# Substitutions in a minibinder against a ketosteroid isomerase-like protein

The target was a ketosteroid isomerase-like protein from Pseudoteredinibacter. Its site comprised helical surfaces, short stretches of strand and an adjoining loop.

Target sequence: MSAHDKEAIELVYKTLVKSLLKKDFTKARALYVEQGAYVKPDGELTQNDDELHSELERFSTIIANMNLLKRSIHIVDDTALVVVAWHWADDPSDTPEPQRAIDVLRKSACGEWQFIIDNPMGL

Starting minibinder, 65 residues: SAAQRARDVVEEANRAADELEENPGADVADVIDEMRERLRAKGYSERVFERALRFFEILFDGDLN

Co-folded model of the target and the binder:
């Protein structure tokens, strides 16, 4: 496991947040592999690009209420399991119990890390 | 509403980052103070400003703190 790979994965998450804050969904989508999927709040995977785009749009409308607490990155070869502790609070004075995202990323042939499964609710 | 608060936070952070991009000589601290005052004027708490500041830092220099 290299420090370079961990830093690259951290940059993927930062780029996602920046893209969503800018509502640049083309750039956000590029962080996912072609068959990349998002686990929707109902526990079902997105089935196509239109559904993935819709989930990214929805995420962009609520991102300001999310607080990142910790990101743990576990890498074997070209696969990463990322556990993100975060909480979502409409009222900034609230400190709810954290939730855990469980994400899977893949290192592409050209060396870029991309999401295969984005799973914010850890379902 | 929580949805309006979230929109206002993102809009103010983007506005601050855009101002610095368009005006390279502007004082970063002054831009941040203006963001704080604009959010306060809308009735938002200091904690809402702190959320906006975190996103401004992502938008402006690319670091997630």
């Amino acid at each position: 496991m290299s420090a370079h790979d961990k830093e690259a994965i951290e940059l993927v998450y930062k780029t996602l947040v920046k893209s969503l804050l800018k509502k640049d969904f083309t750039k956000a989508r590029a962080l996912y592999v072609e068959q990349g999927a998002y686990v929707k709040p109902d526990g079902e995977l997105t089935q196509n690009d239109d559904e993935l785009h819709s989930e990214l749009e929805r995420f962009s409308t609520i991102i300001a209420n999310m607080n990142l607490l910790k990101r743990s990155i576990h890498i074997v070869d070209d696969t990463a399991l990322v556990v993100v502790a975060w909480h979502w609070a409409d009222d900034p004075s609230d400190t709810p119990e954290p939730q855990r995202a469980i994400d899977v990323l893949r290192k592409s042939a050209c060396g870029e890390w991309q999401f295969i499964i984005d799973n914010p609710m850890g379902l | 509403s929580a949805a309006q608060r979230a929109r206002d936070v993102v809009e103010e952070a983007n506005r601050a980052a855009d101002e610095l991009e368009e005006n390279p000589g502007a004082d970063v601290a002054d831009v941040i103070d203006e963001m704080r005052e604009r959010l306060r004027a809308k009735g938002y708490s200091e904690r809402v400003f702190e959320r906006a500041l975190r996103f401004f830092e992502i938008l402006f220099d690319g670091d997630l703190n």

All structures and effects on binding were computed, and none was measured. Each mutant was built from and compared with the reference, the best design so far, and substitutions always refer to the binder.

## 1. Glu57→Lys

Glu57 lay in helix 3, with no assignable partners because the starting design had no reliable placement on the target. The Glu57→Lys mutant showed essentially no change in predicted affinity. Its placement was also uncertain, and the charge reversal was not kept.

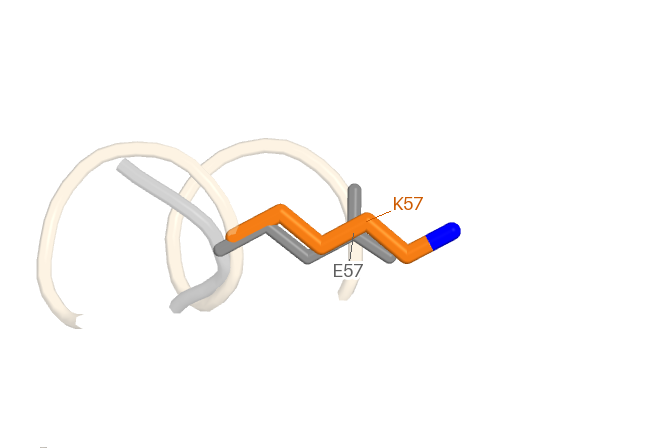
Glu57→Lys, with the old side chain gray and the new one orange; target residues, blue elsewhere, are too distant to appear. Here and below, any dashes link polar atoms that lie close in one sampled model; the description keeps to bonds found in a majority of the models.

## 2. Asp61→Trp + Asp63→Gln

Both aspartates were loop residues without defined contacts. Replacing them left the binder's predicted hold looser than the reference's. No dependable complex emerged to explain why, and the pair was dropped.

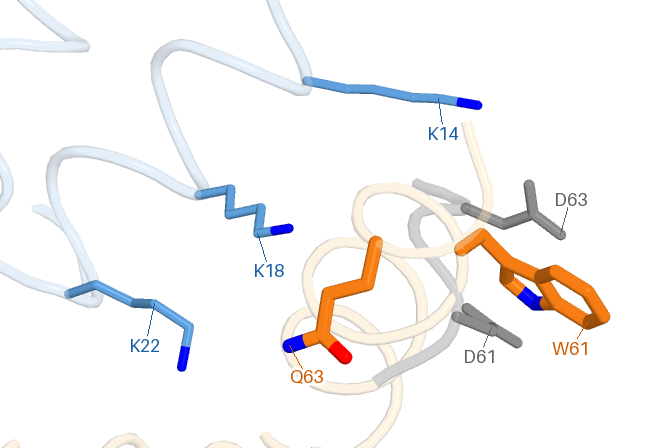
Asp61→Trp + Asp63→Gln, with target Lys14, Lys18 and Lys22.

## 3. Ala2→Ser + Val10→Ile

Ala2 and Val10, in helix 1, had no established partners. This mutant's computed affinity was about that of the reference. Ser2 hydrogen-bonded to target Asp90 and Ile10 lay against target Leu21 and Ala64, but these contacts brought no clear advantage, so the reference stood.

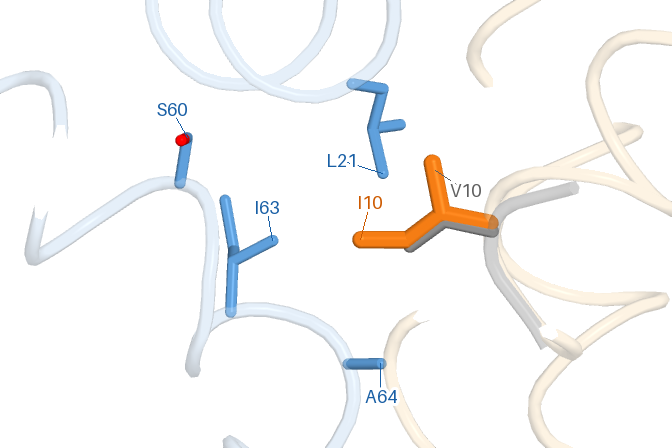
Val10→Ile, with target Leu21, Ile63 and Ala64.

## 4. Val10→Ile + Arg51→Lys

Arg51 in helix 3, like Val10, had no defined contacts. Modelled against the target, the mutant showed no appreciable change in affinity. These conservative substitutions left the binding mode unresolved and were set aside.

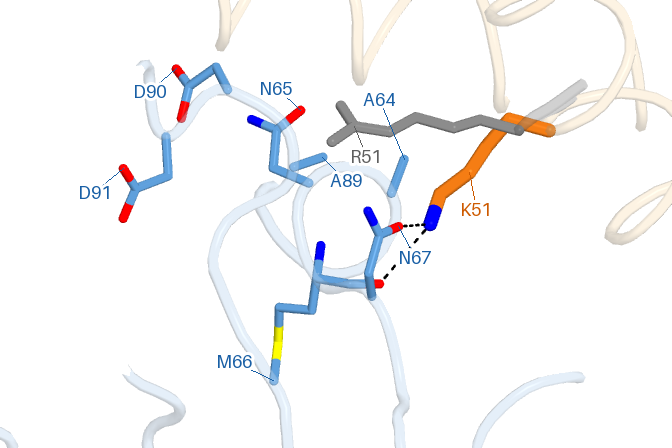
Arg51→Lys, with target Ala64, Met66 and Asn67.

## 5. Ala2→Ser + Glu57→Lys

Two earlier substitutions were combined, at positions still lacking known partners in the reference. They left the predicted hold much as it was. The binder again found no settled position, and the starting design remained the reference.

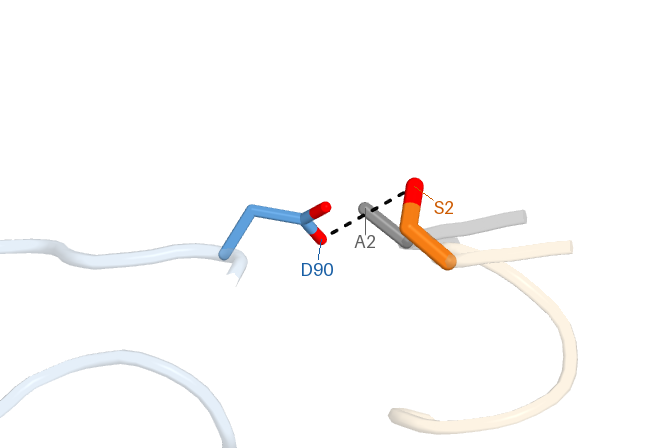
Ala2→Ser, with target Asp90.

## 6. Arg5→Tyr + Arg51→Lys

Neither arginine, one in helix 1 and one in helix 3, had assignable contacts. The mutant's predicted affinity was far higher, and it became the reference.

Tyr5 rested against target loop residues Asp90 and Pro92. Lys51 lay along target Ala64 and hydrogen-bonded to target Asn67 and the backbone of target Met66. Aromatic rings pack well against proline, and lysine readily donates hydrogen bonds, so the pair plausibly anchored both helices. Lys51 had not sufficed in mutant 4, which pointed toward Tyr5 or the combination, but tyrosine was never tested alone.

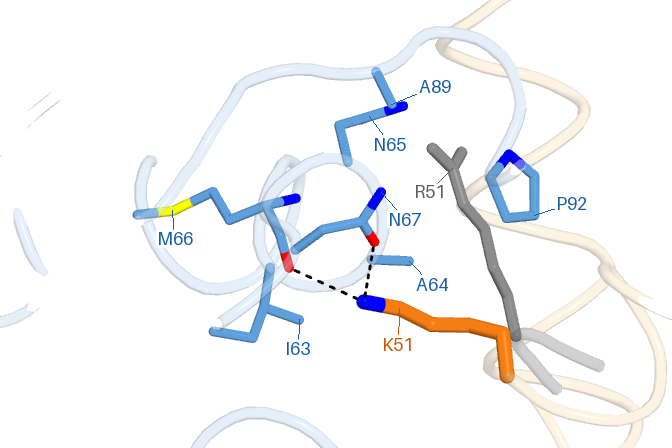
Arg51→Lys, with target Ala64, Met66, Asn67 and Pro92.

## 7. Phe55→Trp + Asp61→Gln

Phe55 in helix 3 covered target Leu21, Ile63 and Ala64, while Asp61 formed a salt bridge with target Lys14. The mutant showed a large loss in predicted affinity and was discarded. It no longer docked reliably, perhaps because the indole crowded the hydrophobic patch, because glutamine lacked the charge, or both.

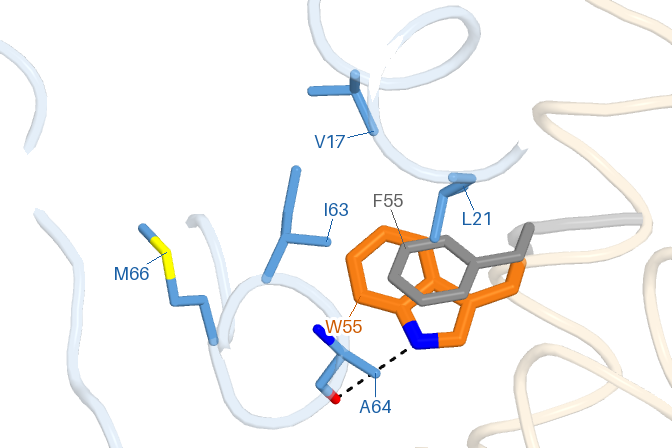
Phe55→Trp, with target Val17, Leu21, Ile63 and Ala64.

## 8. Ile58→Leu + Asp61→Arg

Ile58 in helix 3 touched target Val17 and Lys18, near the salt bridge made by binder Asp61. The substitutions left the modelled hold far looser and were rejected. No trustworthy placement remained. Arginine may have been repelled by target Lys14, although leucine's different branching could also have contributed.

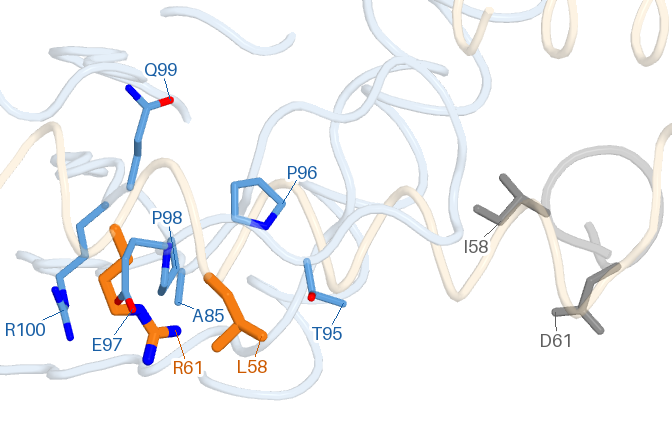
Ile58→Leu + Asp61→Arg, laid onto the earlier design's pose, with target Pro96, Glu97, Pro98 and Arg100.

## 9. Tyr5→Arg + Leu59→Tyr

Tyr5 contacted target Asp90 and Pro92, and Leu59 in helix 3 contacted target Leu21 and Lys22. Computed affinity was far lower than that of the reference, which stayed. The defined interface disappeared, consistent with a need for the ring at position 5, though extra bulk at 59 was another possible cause.

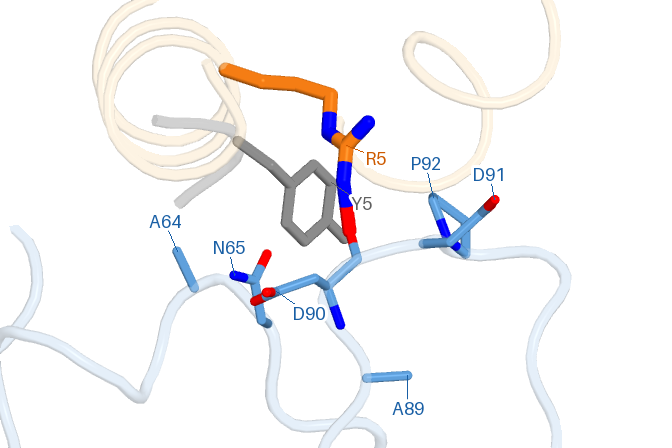
Tyr5→Arg, with target Ala64, Asp90 and Pro92.

## 10. Tyr5→Leu + Val10→Thr

Tyr5 lay on the target loop and Val10 on target Leu21. This mutant suffered a large loss in predicted affinity and was not kept. Its position on the target became uncertain. Leucine lacked a flat aromatic face and threonine brought a hydroxyl to a nonpolar contact, so either could have been responsible.

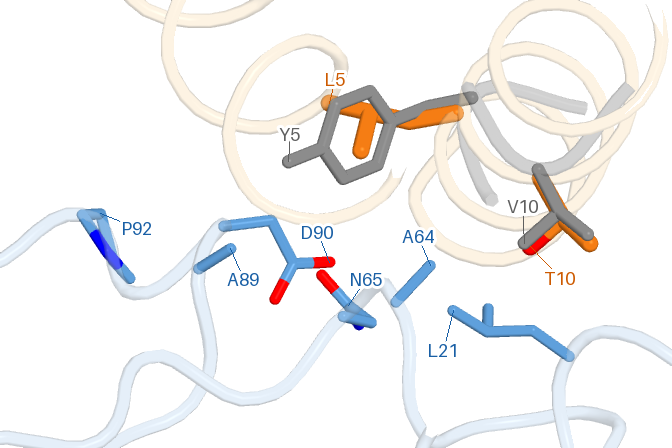
Tyr5→Leu + Val10→Thr, with target Leu21, Ala64, Asp90 and Pro92.

## 11. Tyr5→Trp + Val10→Ile

The same positions, facing the target's loop and its Leu21, received larger side chains. The predicted hold stayed about as it was, and the reference was retained.

Trp5 preserved the loop contacts and hydrogen-bonded to the backbone of target Asp90, while Ile10 still met target Leu21. Both reached target Ala64, which binder Val9 ceased to touch. Keeping aromatic and hydrophobic character apparently mattered more than adding size.

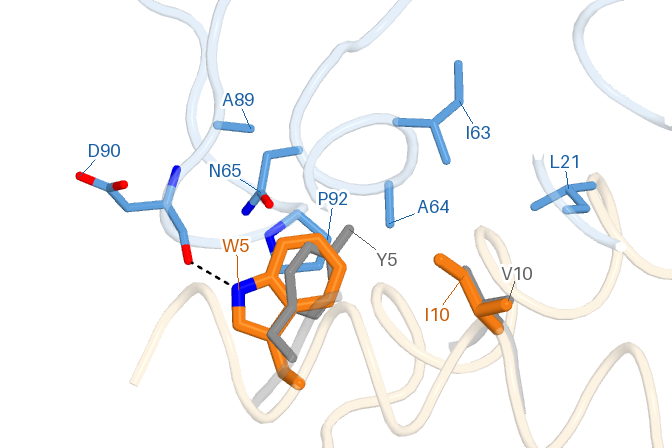
Tyr5→Trp + Val10→Ile, with target Leu21, Ala64, Asp90 and Pro92.

## 12. Ala2→Ser + Leu20→Ala

Ala2 touched target Asp90 and bonded through its backbone to target Asn65; Leu20, further along helix 1, had no persistent target contact. The mutant's predicted affinity was higher, making it the new reference.

Ser2 hydrogen-bonded to target Asn65 and Asp90, and binder Tyr5 gained a bond to the backbone of target Ala64. Ala20 stayed out of the interface. The serine hydroxyl offered a plausible explanation, but it was never isolated and had brought no evident benefit in mutants 3 and 5.

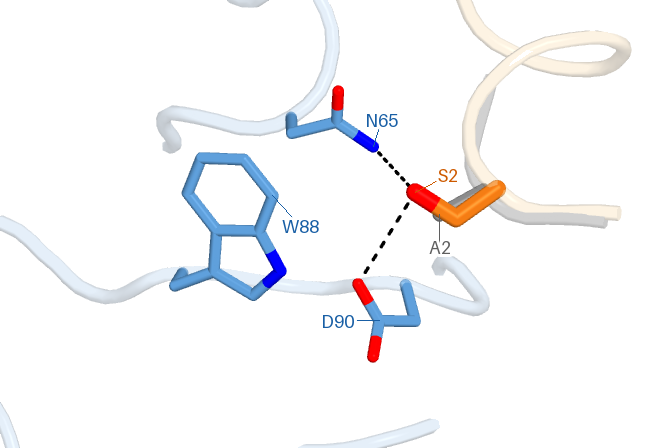
Ala2→Ser, with target Asn65, Trp88 and Asp90.

## 13. Asn14→Phe + Val48→Ile

Asn14 in helix 1 hydrogen-bonded to the backbone of target Leu21, and Val48 in helix 3 touched target Pro92. The mutant showed a large loss in computed affinity and was dropped.

Phe14 lay against target Leu21 and Lys22 without that bond, while Ile48 still met the proline. Binder Tyr5, Val9 and Lys51 lost or rearranged their contacts with target Ala64. Trading a polar anchor for a bulky ring may have shifted the binder, though Ile48 could have shared responsibility.

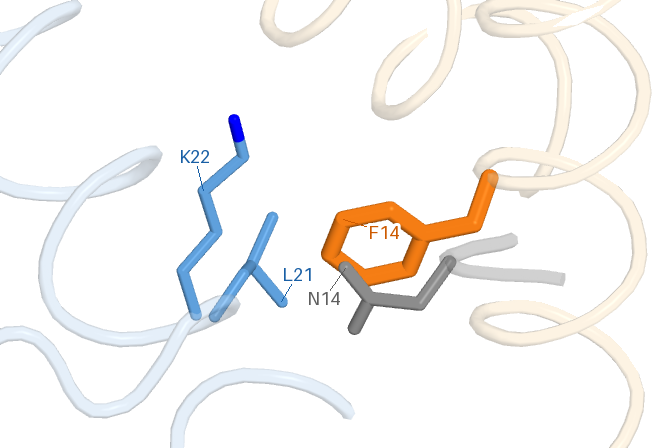
Asn14→Phe, with target Leu21 and Lys22.

## 14. Arg54→Glu

Arg54 in helix 3 had no lasting partner on the target. Arg54→Glu left the predicted hold tighter and was carried forward.

Glu54 made no stable contact either, but the backbones of binder Leu59 and Asp61 gained hydrogen bonds to target Lys18, and binder Leu64 reached target Leu11. The charge reversal probably eased the approach to this lysine-rich target helix.

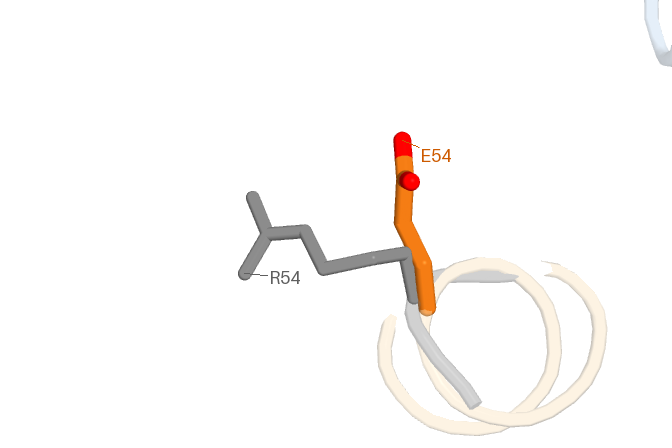
Arg54→Glu, with no target residue near enough to draw.

## 15. Phe49→Tyr

Phe49 in helix 3 did not consistently touch the target. The mutant's expected affinity was about the same, so the reference stayed. Tyr49 was equally uninvolved, presumably leaving its hydroxyl nothing to offer the interface.

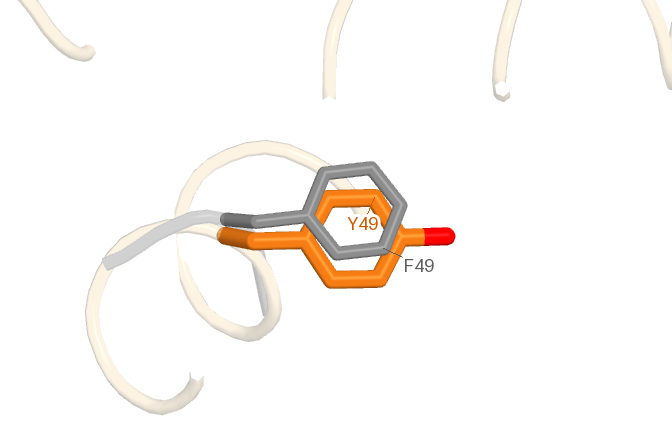
Phe49→Tyr, with no target residue within drawing range.

## 16. Val10→Ile + Arg47→Ala

Val10 touched target Leu21, and Arg47 in helix 3 leaned on target Pro92. The mutant showed no real change in predicted affinity and was not adopted. Ile10 extended to target Ile63 and Ala64, while Ala47 met target Ser93. Either both substitutions mattered little or their effects cancelled.

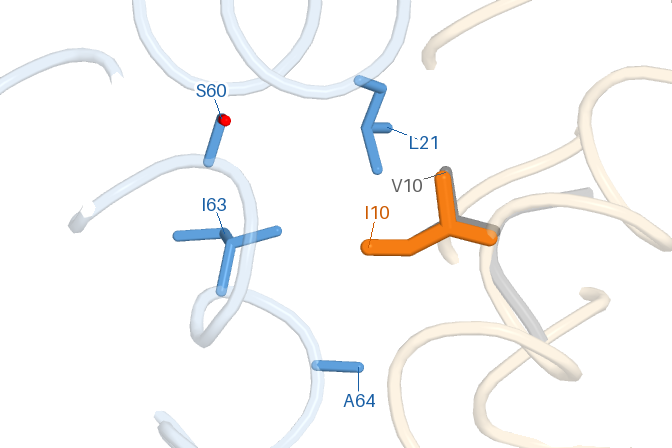
Val10→Ile, with target Leu21, Ser60, Ile63 and Ala64.

## 17. Arg47→Ala

Arg47, against target Pro92, was now shortened alone. This left the modelled hold much as it was, and the reference unchanged. Ala47 only grazed target Pro92 and Ser93, while binder Ser2 bonded to target Asn65. The arginine contact therefore seemed dispensable, suggesting that Ile10 had also added little in mutant 16.

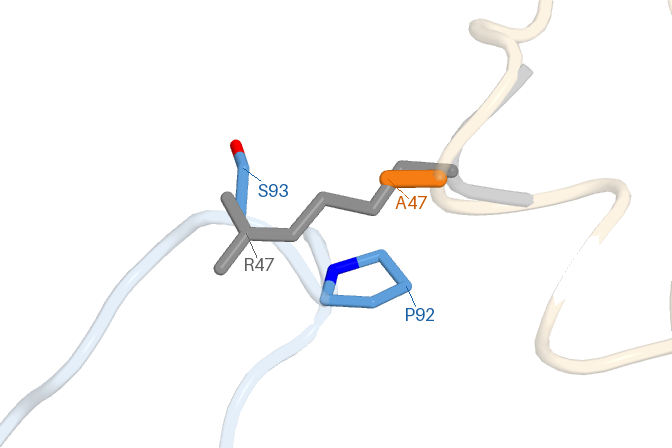
Arg47→Ala, with target Pro92 and Ser93.

## 18. Leu59→Ile

Leu59 lay against target Leu21 and Lys22, its backbone bonded to target Lys18. The mutant's predicted affinity was lower, so leucine was retained.

Ile59 kept the backbone bond but no longer reached target Lys22. Binder Asp61 lost its bond to target Lys18, and binder Leu64 left target Leu11 and Lys14, although binder Ser2 bonded to target Asn65. Branching closer to the backbone probably disturbed the seating of helix 3 and the following loop.

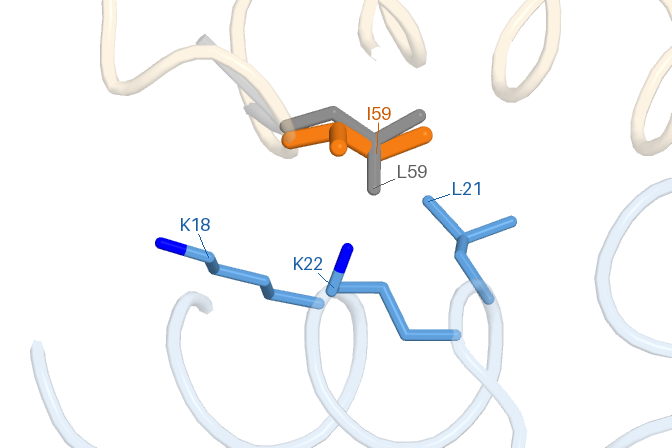
Leu59→Ile, with target Lys18, Leu21 and Lys22.

## 19. Val10→Ile + Glu22→Asp

Val10 contacted target Leu21, whereas Glu22 in helix 1 had no regular target partner. The mutant showed essentially no change in computed affinity and was not kept. Ile10 again added target Ile63 and Ala64, and Asp22 remained uninvolved. Binder Ser2 bonded to target Asn65, while binder Arg47 left target Pro92. Valine apparently already supplied enough hydrophobic surface.

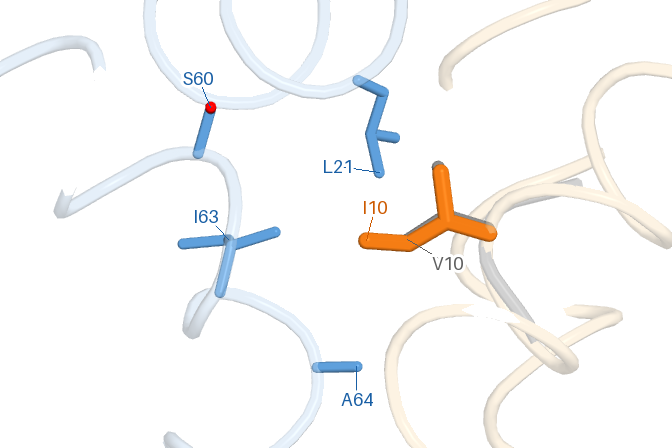
Val10→Ile, with target Leu21, Ile63 and Ala64.

## The final design and what the target wants

Mutant 14 was the best overall, carrying Ala2→Ser + Arg5→Tyr + Leu20→Ala + Arg51→Lys + Arg54→Glu. It had a confidently modelled interface and was predicted to bind far better than the start.

Final sequence: SSAQYARDVVEEANRAADEAEENPGADVADVIDEMRERLRAKGYSERVFEKALEFFEILFDGDLN

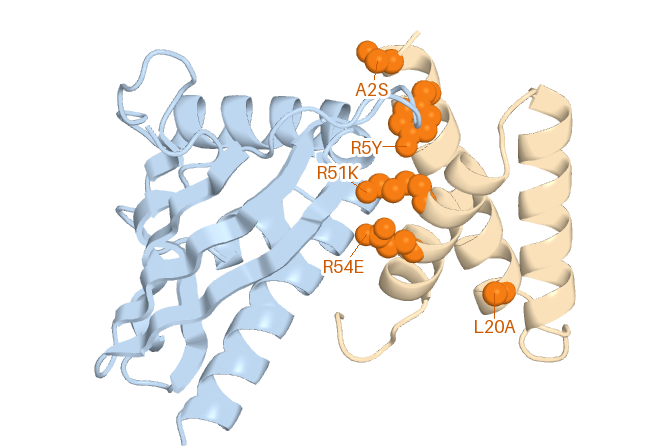
The final complex, with the target pale blue, the binder pale orange and side chains that differ from the start as orange spheres.

The predictions favored a hydrophobic centre, with binder Phe55 on target Leu21, Ile63 and Ala64, flanked by binder Val9, Ile58, Leu59 and valine or isoleucine at 10. Near target Ala64 and Asp90, they favored an aromatic residue at binder position 5 and, tentatively, serine at 2. Binder Lys51 and Asn14 supplied hydrogen bonds to the target backbone. Toward the target's lysine-rich helix, the models preferred an acidic residue at binder position 54 and probably at 61, with binder Leu64 and Asn65 completing the contact.

Extra bulk at binder position 10 brought no evident predicted gain, and positions 22, 47 and 49 tolerated the substitutions tried. The predictions argued directly against isoleucine at 59. Less certainly, because these came in pairs, they disfavored losing the ring at 5 or the charge at 61, making 10 polar, reshaping Ile58, and enlarging Asn14, Phe55 or Leu59.